Target, the chemotaxis histidine kinase CheA from Rhodobacterales (possibly a single domain): MIEHQKDLSYDDRIAQVRKRFIHTLKDRLDDVLNVVQGEPESSGGETHVRKVHRLLHDMSGNAAMLELDTIEQIVRKGVDIAEHVDTTGADLTQTQITALEAIIQDAHAAAAQLREHYSTL

Starting antibody Fv, with heavy (HC) and light (LC) chains each numbered sequentially: VH: EVQLQQSGAEVVRSGASVKLSCTASGFDLSKNAIHWVKQRPEKGLEWIGWIYLGTLTLYVPKFQGKATMTADTSSNTAYLQLSSLTSEDTAVYYCNAEILSNIYYEDYWGQGTLVTVSA VL: DIVMTQSQKFMSTSVGDRVSITCKASQNVRTTLAWYQQKPGQSPKLMIYSASNRHTGVPDRFTGSGSGTDFTLTISNMQSEDLADYFCQQDYNRFITFGAGTKLELK

Predicted complex (target, then binder):
């Protein structure tokens, strides 16, 4: 009993982490969307663009590590937009906000398909 | 310097298709959005949509199915294809970009391409 | 769609005049409004962005004002090179729309 629990393979552990990530992905995407749609901030902390960039970059990195290529490819488009703007110190334009919203919607759709697939086991 | 050079005027038959080009110089199309705008005499400006990162597109509903935006990032060229042409498609078509330079956005327009649809 | 209405299609003016061009949005666009100038045979030129900010190189006789639904482009001390079509443009939601334009003409 105890030894069976300790015998989880590396692949089994990765599969458990992947499944948990998939089930939290909706909330993570909702959080990024709220930041994208929120007002720009520049007081004392992270700039608005830097926060968007960090959240998307972390999500892309986790998706890549967990071999969720579809999610990673979609989210990387958002990373590319935010990184480009962040390196210049500019604010996001409405075109860039709209593009990020579209990317997040595509990621939501992909995440929903993953949740459905993994829920059958 | 930054330029958007558009392809030359087109005279095409009703029902045909046409593909317009917009070649960017002085900036990287794979990092910027390209907008397409239609202008008819006495009808003003109509925004068609944008292509961003060379792959991500947004169209106004009226142009969905009429217009197709693509890009070739290796030649730094954006394309607008118009299908099933009618007299309503006779117009000047502009490409436009907002280019990030330091902390400023600069607004650039191509010279426009006249498309004339004949019966 | 957000409809942008420029109620005056033509305006007669003289050099030195103060001219005001109006634009009304069909719904609140906050300050996400631009003004473009276009001369015959030329591409549009951005004059004002975010309702009131002059684009680089635009003379300070051009002033944008308003927010929400009612916007005004004002040209003080009108010059002959200011004779053109002027369009408002909103970018509040994902679909950009333009006003039909106002043409300034000499009296």
């Amino acid at each position: 009993m105890i030894e069976h629990q300790k015998d989880l393979s590396y692949d089994d552990r990765i599969a458990q982490v992947r499944k948990r990530f998939i089930h939290t992905l909706k909330d993570r995407l909702d959080d990024v969307l709220n930041v994208v749609q929120g007002e720009p901030e520049s007081s004392g902390g992270e700039t608005h663009v830097r926060k968007v960039h960090r959240l998307l970059h972390d999500m892309s990195g986790n998706a890549a590590m967990l071999e969720l290529d579809t999610i990673e490819q979609i989210v990387r488009k958002g990373v590319d937009i935010a990184e480009h703007v962040d390196t210049t110190g500019a604010d996001l334009t409405q075109t860039q906000i709209t593009a990020l919203e579209a990317i997040i919607q595509d990621a939501h759709a992909a995440a929903a398909q993953l949740r459905e697939h993994y829920s059958t086991l | 310097e930054v330029q958007l050079q558009q392809s030359g005027a087109e005279v095409v038959r009703s029902g045909a298709s046409v593909k317009l080009s917009c070649t960017a110089s002085g900036f990287d199309l794979s990092k910027n959005a390209i907008h397409w705008v239609k202008q008819r005499p006495e009808k003003g400006l109509e925004w068609i949509g944008w292509i961003y990162l060379g792959t991500l597109t947004l169209y106004v509903p009226k142009f969905q199915g009429k217009a197709t935006m693509t890009a070739d990032t290796s030649s730094n060229t954006a394309y607008l294809q118009l299908s099933s042409l009618t007299s309503e498609d006779t117009a000047v078509y502009y490409c436009n970009a907002e280019i990030l330079s330091n902390i400023y956005y600069e607004d650039y327009w191509g010279q426009g391409t006249l498309v004339t649809v004949s019966a | 769609d957000i409809v942008m209405t420029q109620s005056q299609k033509f305006m007669s003016t003289s050099v030195g005049d103060r001219v005001s061009i109006t634009c009304k949005a069909s719904q609140n666009v906050r300050t996400t409004l631009a003004w473009y100038q276009q001369k015959p045979g030329q591409s549009p030129k951005l004059m004002i962005y975010s309702a009131s900010n002059r684009h680089t190189g635009v003379p300070d006789r051009f002033t944008g004002s308003g927010s929400g639904t009612d916007f005004t482009l004002t040209i003080s001390n009108m010059q002959s090179e200011d004779l053109a079509d002027y369009f408002c443009q909103q970018d509040y939601n994902r679909f950009i729309t333009f006003g039909a334009g106002t043409k300034l003409e000499l009296k």

All structures and binding effects described here are computed, and none has been measured.

## Candidate 1

What happens with HC Y52P, HC I103K and LC N93K? HC Tyr52 lies against target Ile81, Thr95, Gln96 and Ala99 and hydrogen-bonds to Gln96. HC Ile103 grazes target Thr88, Gly89 and Ala90, while LC Asn93 has no lasting contact.

The replacements are predicted to diminish binding sharply, so the starting design remains the current lead. No reliable pose emerges. Proline cannot supply tyrosine's aromatic surface or hydroxyl, a plausible cause, though the lysines may contribute.

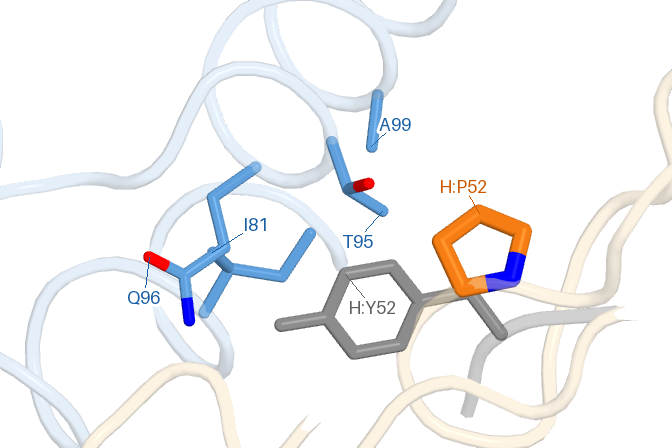
HC Y52P overlaid on the earlier pose, with the old side chain gray, the new one orange, and target Ile81, Thr95, Gln96 and Ala99 blue. Here and below, any dashes link polar atoms that lie close in one sampled model; the text counts only contacts that most of the models share.

## Candidate 2

HC Ser30 makes no consistent contact, and HC Lys31 rests on target His84. How do HC S30Y and K31L fare?

The pair is predicted to destabilize the complex and is dropped. The antibody sits differently, with neither new residue engaging the target. Losing the packing on target His84 without compensation may be the cost.

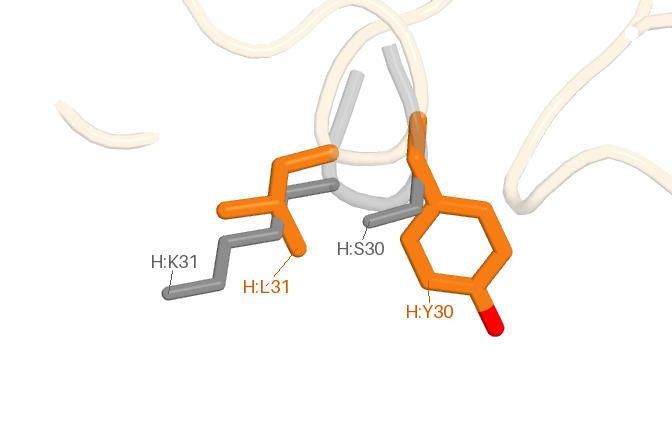
HC S30Y and K31L, with the old binder overlaid on the new pose.

## Candidate 3

What follows from HC I103G and Y104Q? HC Ile103 brushes the target loop from Thr88 to Ala90, and HC Tyr104 has no regular partner.

This candidate is predicted to boost binding and becomes the current lead. HC Gly103 only skims target Thr88 and Ala90, and HC Gln104 stays unengaged, so contacts do not explain the gain. Shedding bulk may let CDR-H3 settle more easily.

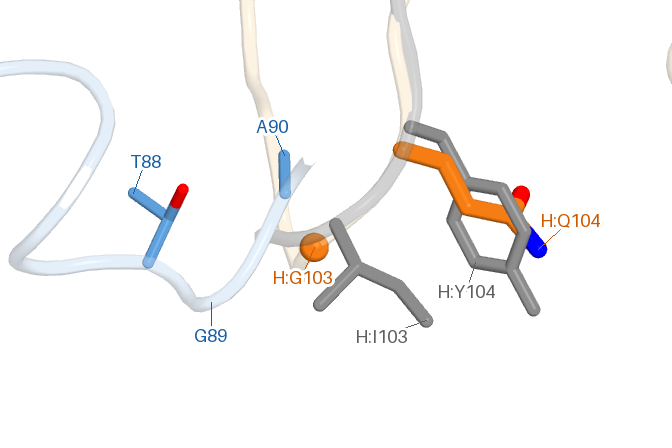
HC I103G and Y104Q beside target Thr88, Gly89 and Ala90.

## Candidate 4

HC Leu53 meets target Lys77 and Ile81. HC Tyr105 lies against target Ala90 and Thr93 and hydrogen-bonds to Gln96 and the Asp91 backbone, while LC Tyr92 grazes target Gln94. What do HC L53I, HC Y105T and LC Y92N do?

They are predicted to destabilize the complex severely, and the current lead stands. In an altered pose, HC Ile53 loses contact, HC Thr105 merely brushes target His84, and LC Asn92 still grazes target Gln94. Threonine is probably too short to reach tyrosine's partners, although its effect is not isolated.

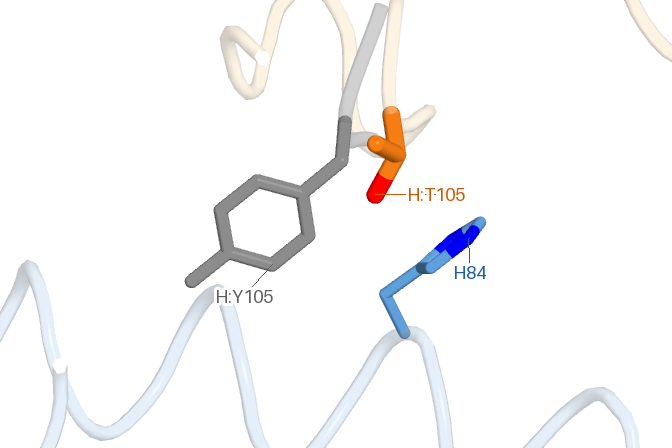
HC Y105T near target His84, with the old binder overlaid on the new pose.

## Candidate 5

How does the complex respond to HC L100S, HC N102D and LC Y92F? HC Leu100 sits against target Thr88 and Ala90, HC Asn102 lacks a steady partner, and LC Tyr92 skims target Gln94.

The set is predicted to stabilize the complex and is carried forward. HC Ser100 contacts and hydrogen-bonds to target Thr88, whose backbone now bonds to those of HC Asp102 and Gly103. HC Lys31 regains its packing with target His84, and LC Phe92 remains peripheral. A closer polar fit at this helix end may help, but no single replacement can be credited.

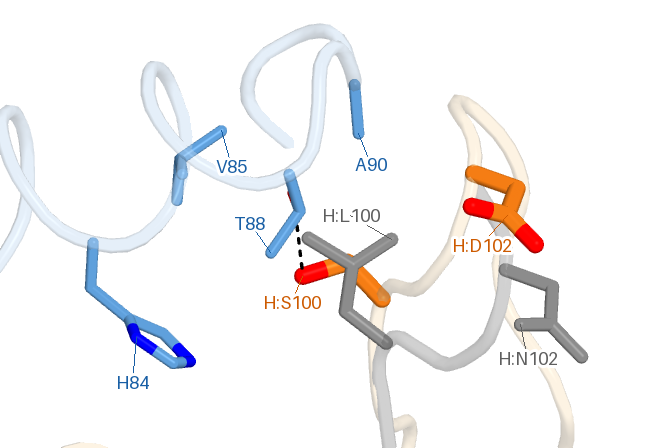
HC L100S and N102D with target His84, Val85, Thr88 and Ala90.

## Candidate 6

HC Tyr52 still covers target Ile81, Thr95, Gln96 and Ala99, while HC Ser100 bonds to target Thr88 and HC Ser101 grazes it. What is the effect of HC Y52M, S100H and S101L?

Binding is predicted to diminish greatly, so the current lead is kept. Without a dependable pose, the new contacts are unknown. Methionine lacks tyrosine's ring and hydroxyl, and histidine may fit poorly beside target Thr88.

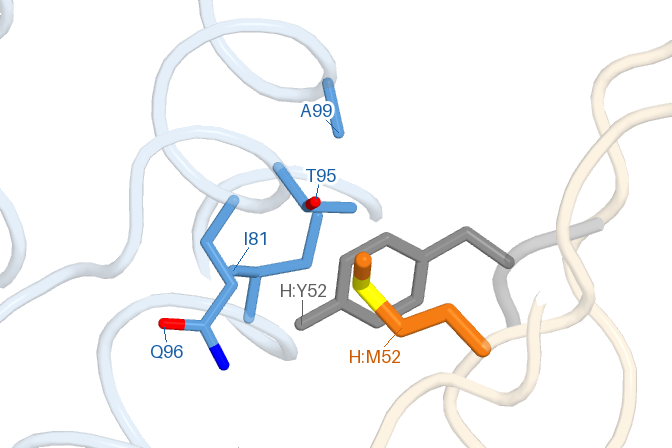
HC Y52M with target Ile81, Thr95, Gln96 and Ala99.

## Candidate 7

What comes of HC W50N and L53I? HC Trp50 spans target Thr95, Thr98 and Ala99, and HC Leu53 meets target Lys77 and Ile81.

The pair is predicted to destabilize the complex markedly and is discarded. HC Asn50 only brushes target Thr95, and HC Ile53 disengages. Hydrogen bonds from HC Tyr52 to target Gln96 and from HC Asp102 to target Thr88 also vanish. A small amide probably cannot cover the helix as an indole does, though isoleucine, out of contact again, may share the blame.

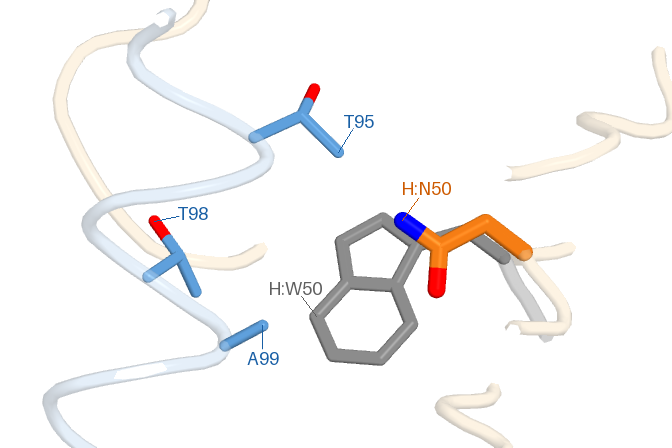
HC W50N facing target Thr95, Thr98 and Ala99.

## Candidate 8

In the current lead, HC Ser30 has no stable contact and HC Lys31 leans on target His84. What do HC S30Y and K31L do here?

This time they are predicted to boost binding, and both are kept. HC Tyr30 presses against target Asp80 and hydrogen-bonds to it, while HC Leu31 holds target His84. These contacts apparently outweigh some losses: HC Tyr52 gives up target Thr95 and its bond to Gln96, and HC Asp102 its bond to target Thr88.

The contrast with candidate 2 shows that background matters. Perhaps the remodelled CDR-H3 maintains a pose in which tyrosine can reach the carboxylate.

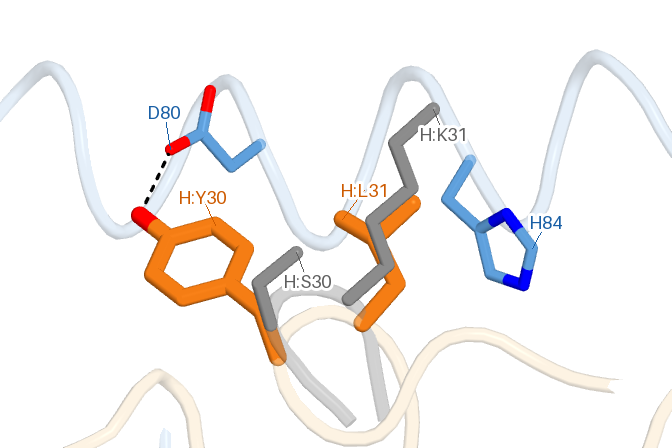
HC S30Y and K31L with target Asp80 and His84.

## Candidate 9

HC Leu56 rests on target Ala99 and Ile103, and HC Ser100 bonds to target Thr88. Where do HC L56F and S100T take the design?

They are predicted to diminish binding steeply, and neither is retained. HC Phe56 meets target Lys77 and Ile103, while HC Thr100 contacts target Thr88 and Ala90 without the hydrogen bond. HC Tyr105 loses its packing on target Ala90 and its bonds to Asp91 and Gln96, suggesting that added bulk disturbs the wider fit.

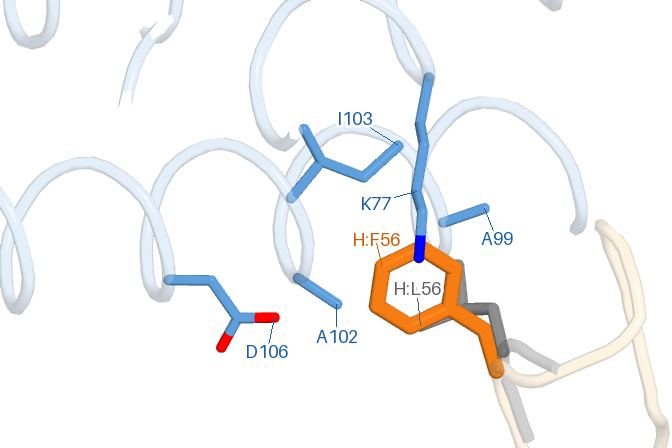
HC L56F among target Lys77, Ala99, Ala102, Ile103 and Asp106.

## Candidate 10

What results from HC A33P and D102G, given that HC Ala33 skims target Thr95 and HC Asp102 skims target Thr88?

Predicted binding is essentially unchanged, and the current lead stays. HC Pro33 settles against target Thr95 and HC Gly102 still grazes target Thr88, but LC Asp91 loses its packing with target Gln94. Gain and loss may cancel, and the HC Asp102 side chain looks dispensable.

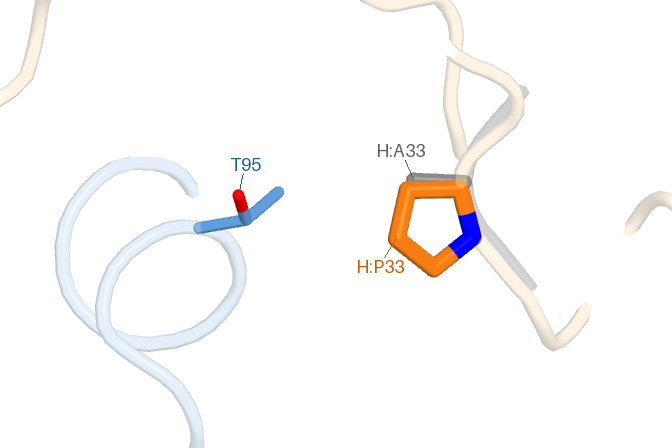
HC A33P next to target Thr95.

## Candidate 11

HC Leu56 contacts target Ala99 and Ile103, and LC Phe92 brushes target Gln94. How do HC L56M and LC F92T compare?

The complex is predicted to be about as stable as before, so neither is adopted. Both new residues keep their predecessors' contacts. Flexible methionine probably fits the same nonpolar patch as leucine, while LC position 92 seems too peripheral to matter much.

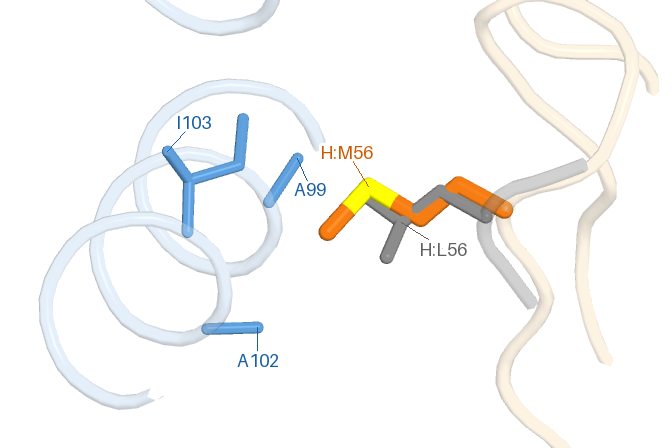
HC L56M with target Ala99, Ala102 and Ile103.

## Candidate 12

What should be expected of HC Y52R and Y105N? HC Tyr52 covers target Ile81, Gln96 and Ala99, while HC Tyr105 meets target Ala90 and Thr93 and bonds to Gln96 and the Asp91 backbone.

The combination is predicted to destabilize the complex drastically, leaving the current lead in place. No trustworthy pose is found. Arginine likely brings charge to a largely nonpolar patch, and asparagine lacks tyrosine's reach.

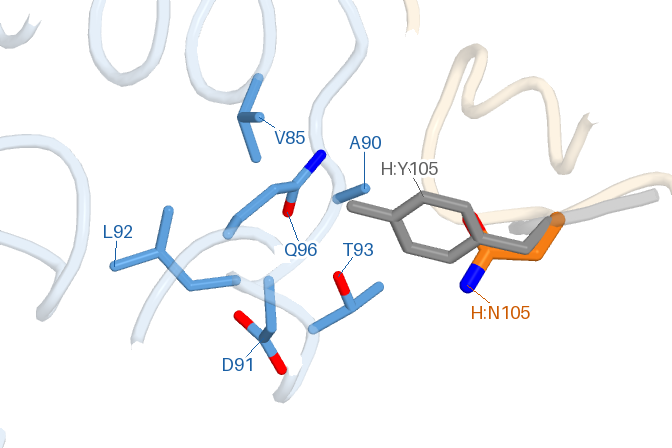
HC Y105N overlaid on the earlier pose, with target Val85, Ala90, Asp91, Leu92, Thr93 and Gln96.

## Candidate 13

HC Ser100 hydrogen-bonds to target Thr88, which HC Ser101 touches lightly. What do HC S100L and S101I bring?

Binding is predicted to hold about level, and the current lead remains. HC Leu100 lies against target Thr88 and Ala90, HC Ile101 makes no lasting contact, and HC Gly103 loses its backbone bond to target Thr88. Nonpolar packing may offset the lost bonds, which cautions against crediting serine alone for candidate 5.

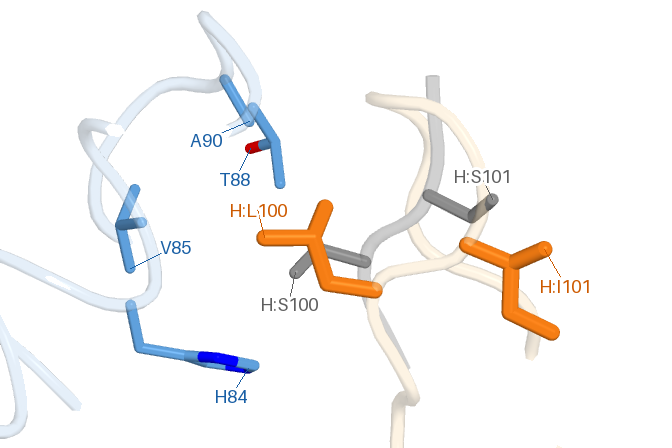
HC S100L and S101I near target His84, Val85, Thr88 and Ala90.

## Candidate 14

How do HC Y30S and G103T play out? HC Tyr30 contacts and bonds to target Asp80, and HC Gly103 shares a backbone hydrogen bond with target Thr88.

They are predicted to diminish binding substantially and are rejected. Neither new residue engages the target, HC Ser100 lets go of target Thr88, and HC Tyr105 slips off target Ala90. Serine probably cannot reach target Asp80, and branched threonine may distort CDR-H3, but the effects cannot be separated.

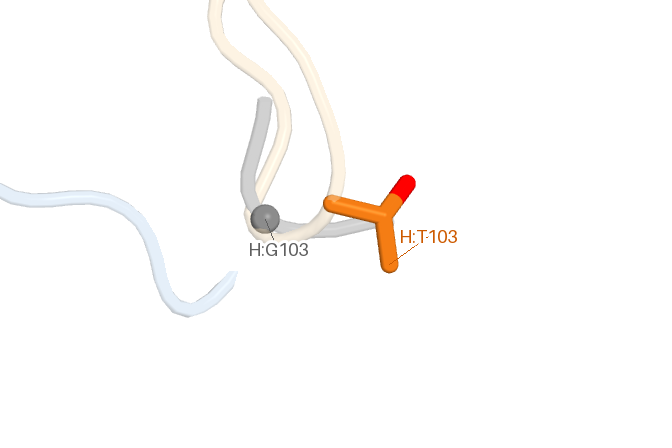
HC G103T, with the old binder overlaid on the new pose.

## The resulting design

Candidate 8 is the best overall, with a confidently modelled interface and far better predicted binding than the start. It carries HC S30Y, K31L, L100S, N102D, I103G and Y104Q, plus LC Y92F.

Final sequence: VH: EVQLQQSGAEVVRSGASVKLSCTASGFDLYLNAIHWVKQRPEKGLEWIGWIYLGTLTLYVPKFQGKATMTADTSSNTAYLQLSSLTSEDTAVYYCNAEISSDGQYEDYWGQGTLVTVSA VL: DIVMTQSQKFMSTSVGDRVSITCKASQNVRTTLAWYQQKPGQSPKLMIYSASNRHTGVPDRFTGSGSGTDFTLTISNMQSEDLADYFCQQDFNRFITFGAGTKLELK

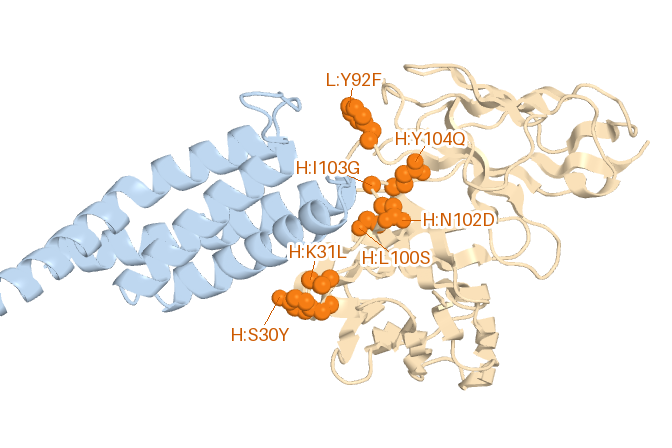
The final complex, with the target pale blue, the binder pale orange and side chains that differ from the start as orange spheres.

## What CheA wants from a binder

The predictions favor an aromatic core: HC Trp50 over target Thr95, Thr98 and Ala99, HC Tyr52 over target Ile81, Gln96 and Ala99, and HC Tyr105 bonding to target Asp91 and Gln96. Beside it, they favor HC Leu53 against target Lys77 and Ile81, and leucine or methionine at HC 56 against target Ala99 and Ile103.

Near target Thr88, they favor glycine at HC 103 and accept serine or leucine at HC 100. With CDR-H3 remodelled, HC Tyr30 and Leu31 suit target Asp80 and His84. HC His35, LC Asp91 and LC Arg94 add packing on target Thr95, Gln94 and Thr98 respectively, and LC Arg30 forms a salt bridge with target Glu39.

The predictions disfavor removing the core aromatics, pairing HC Phe56 with Thr100, and pairing HC Ser30 with Thr103, and they leave HC Ile53 suspect. Because the replacements come in groups, these warnings apply most firmly to the combinations tried.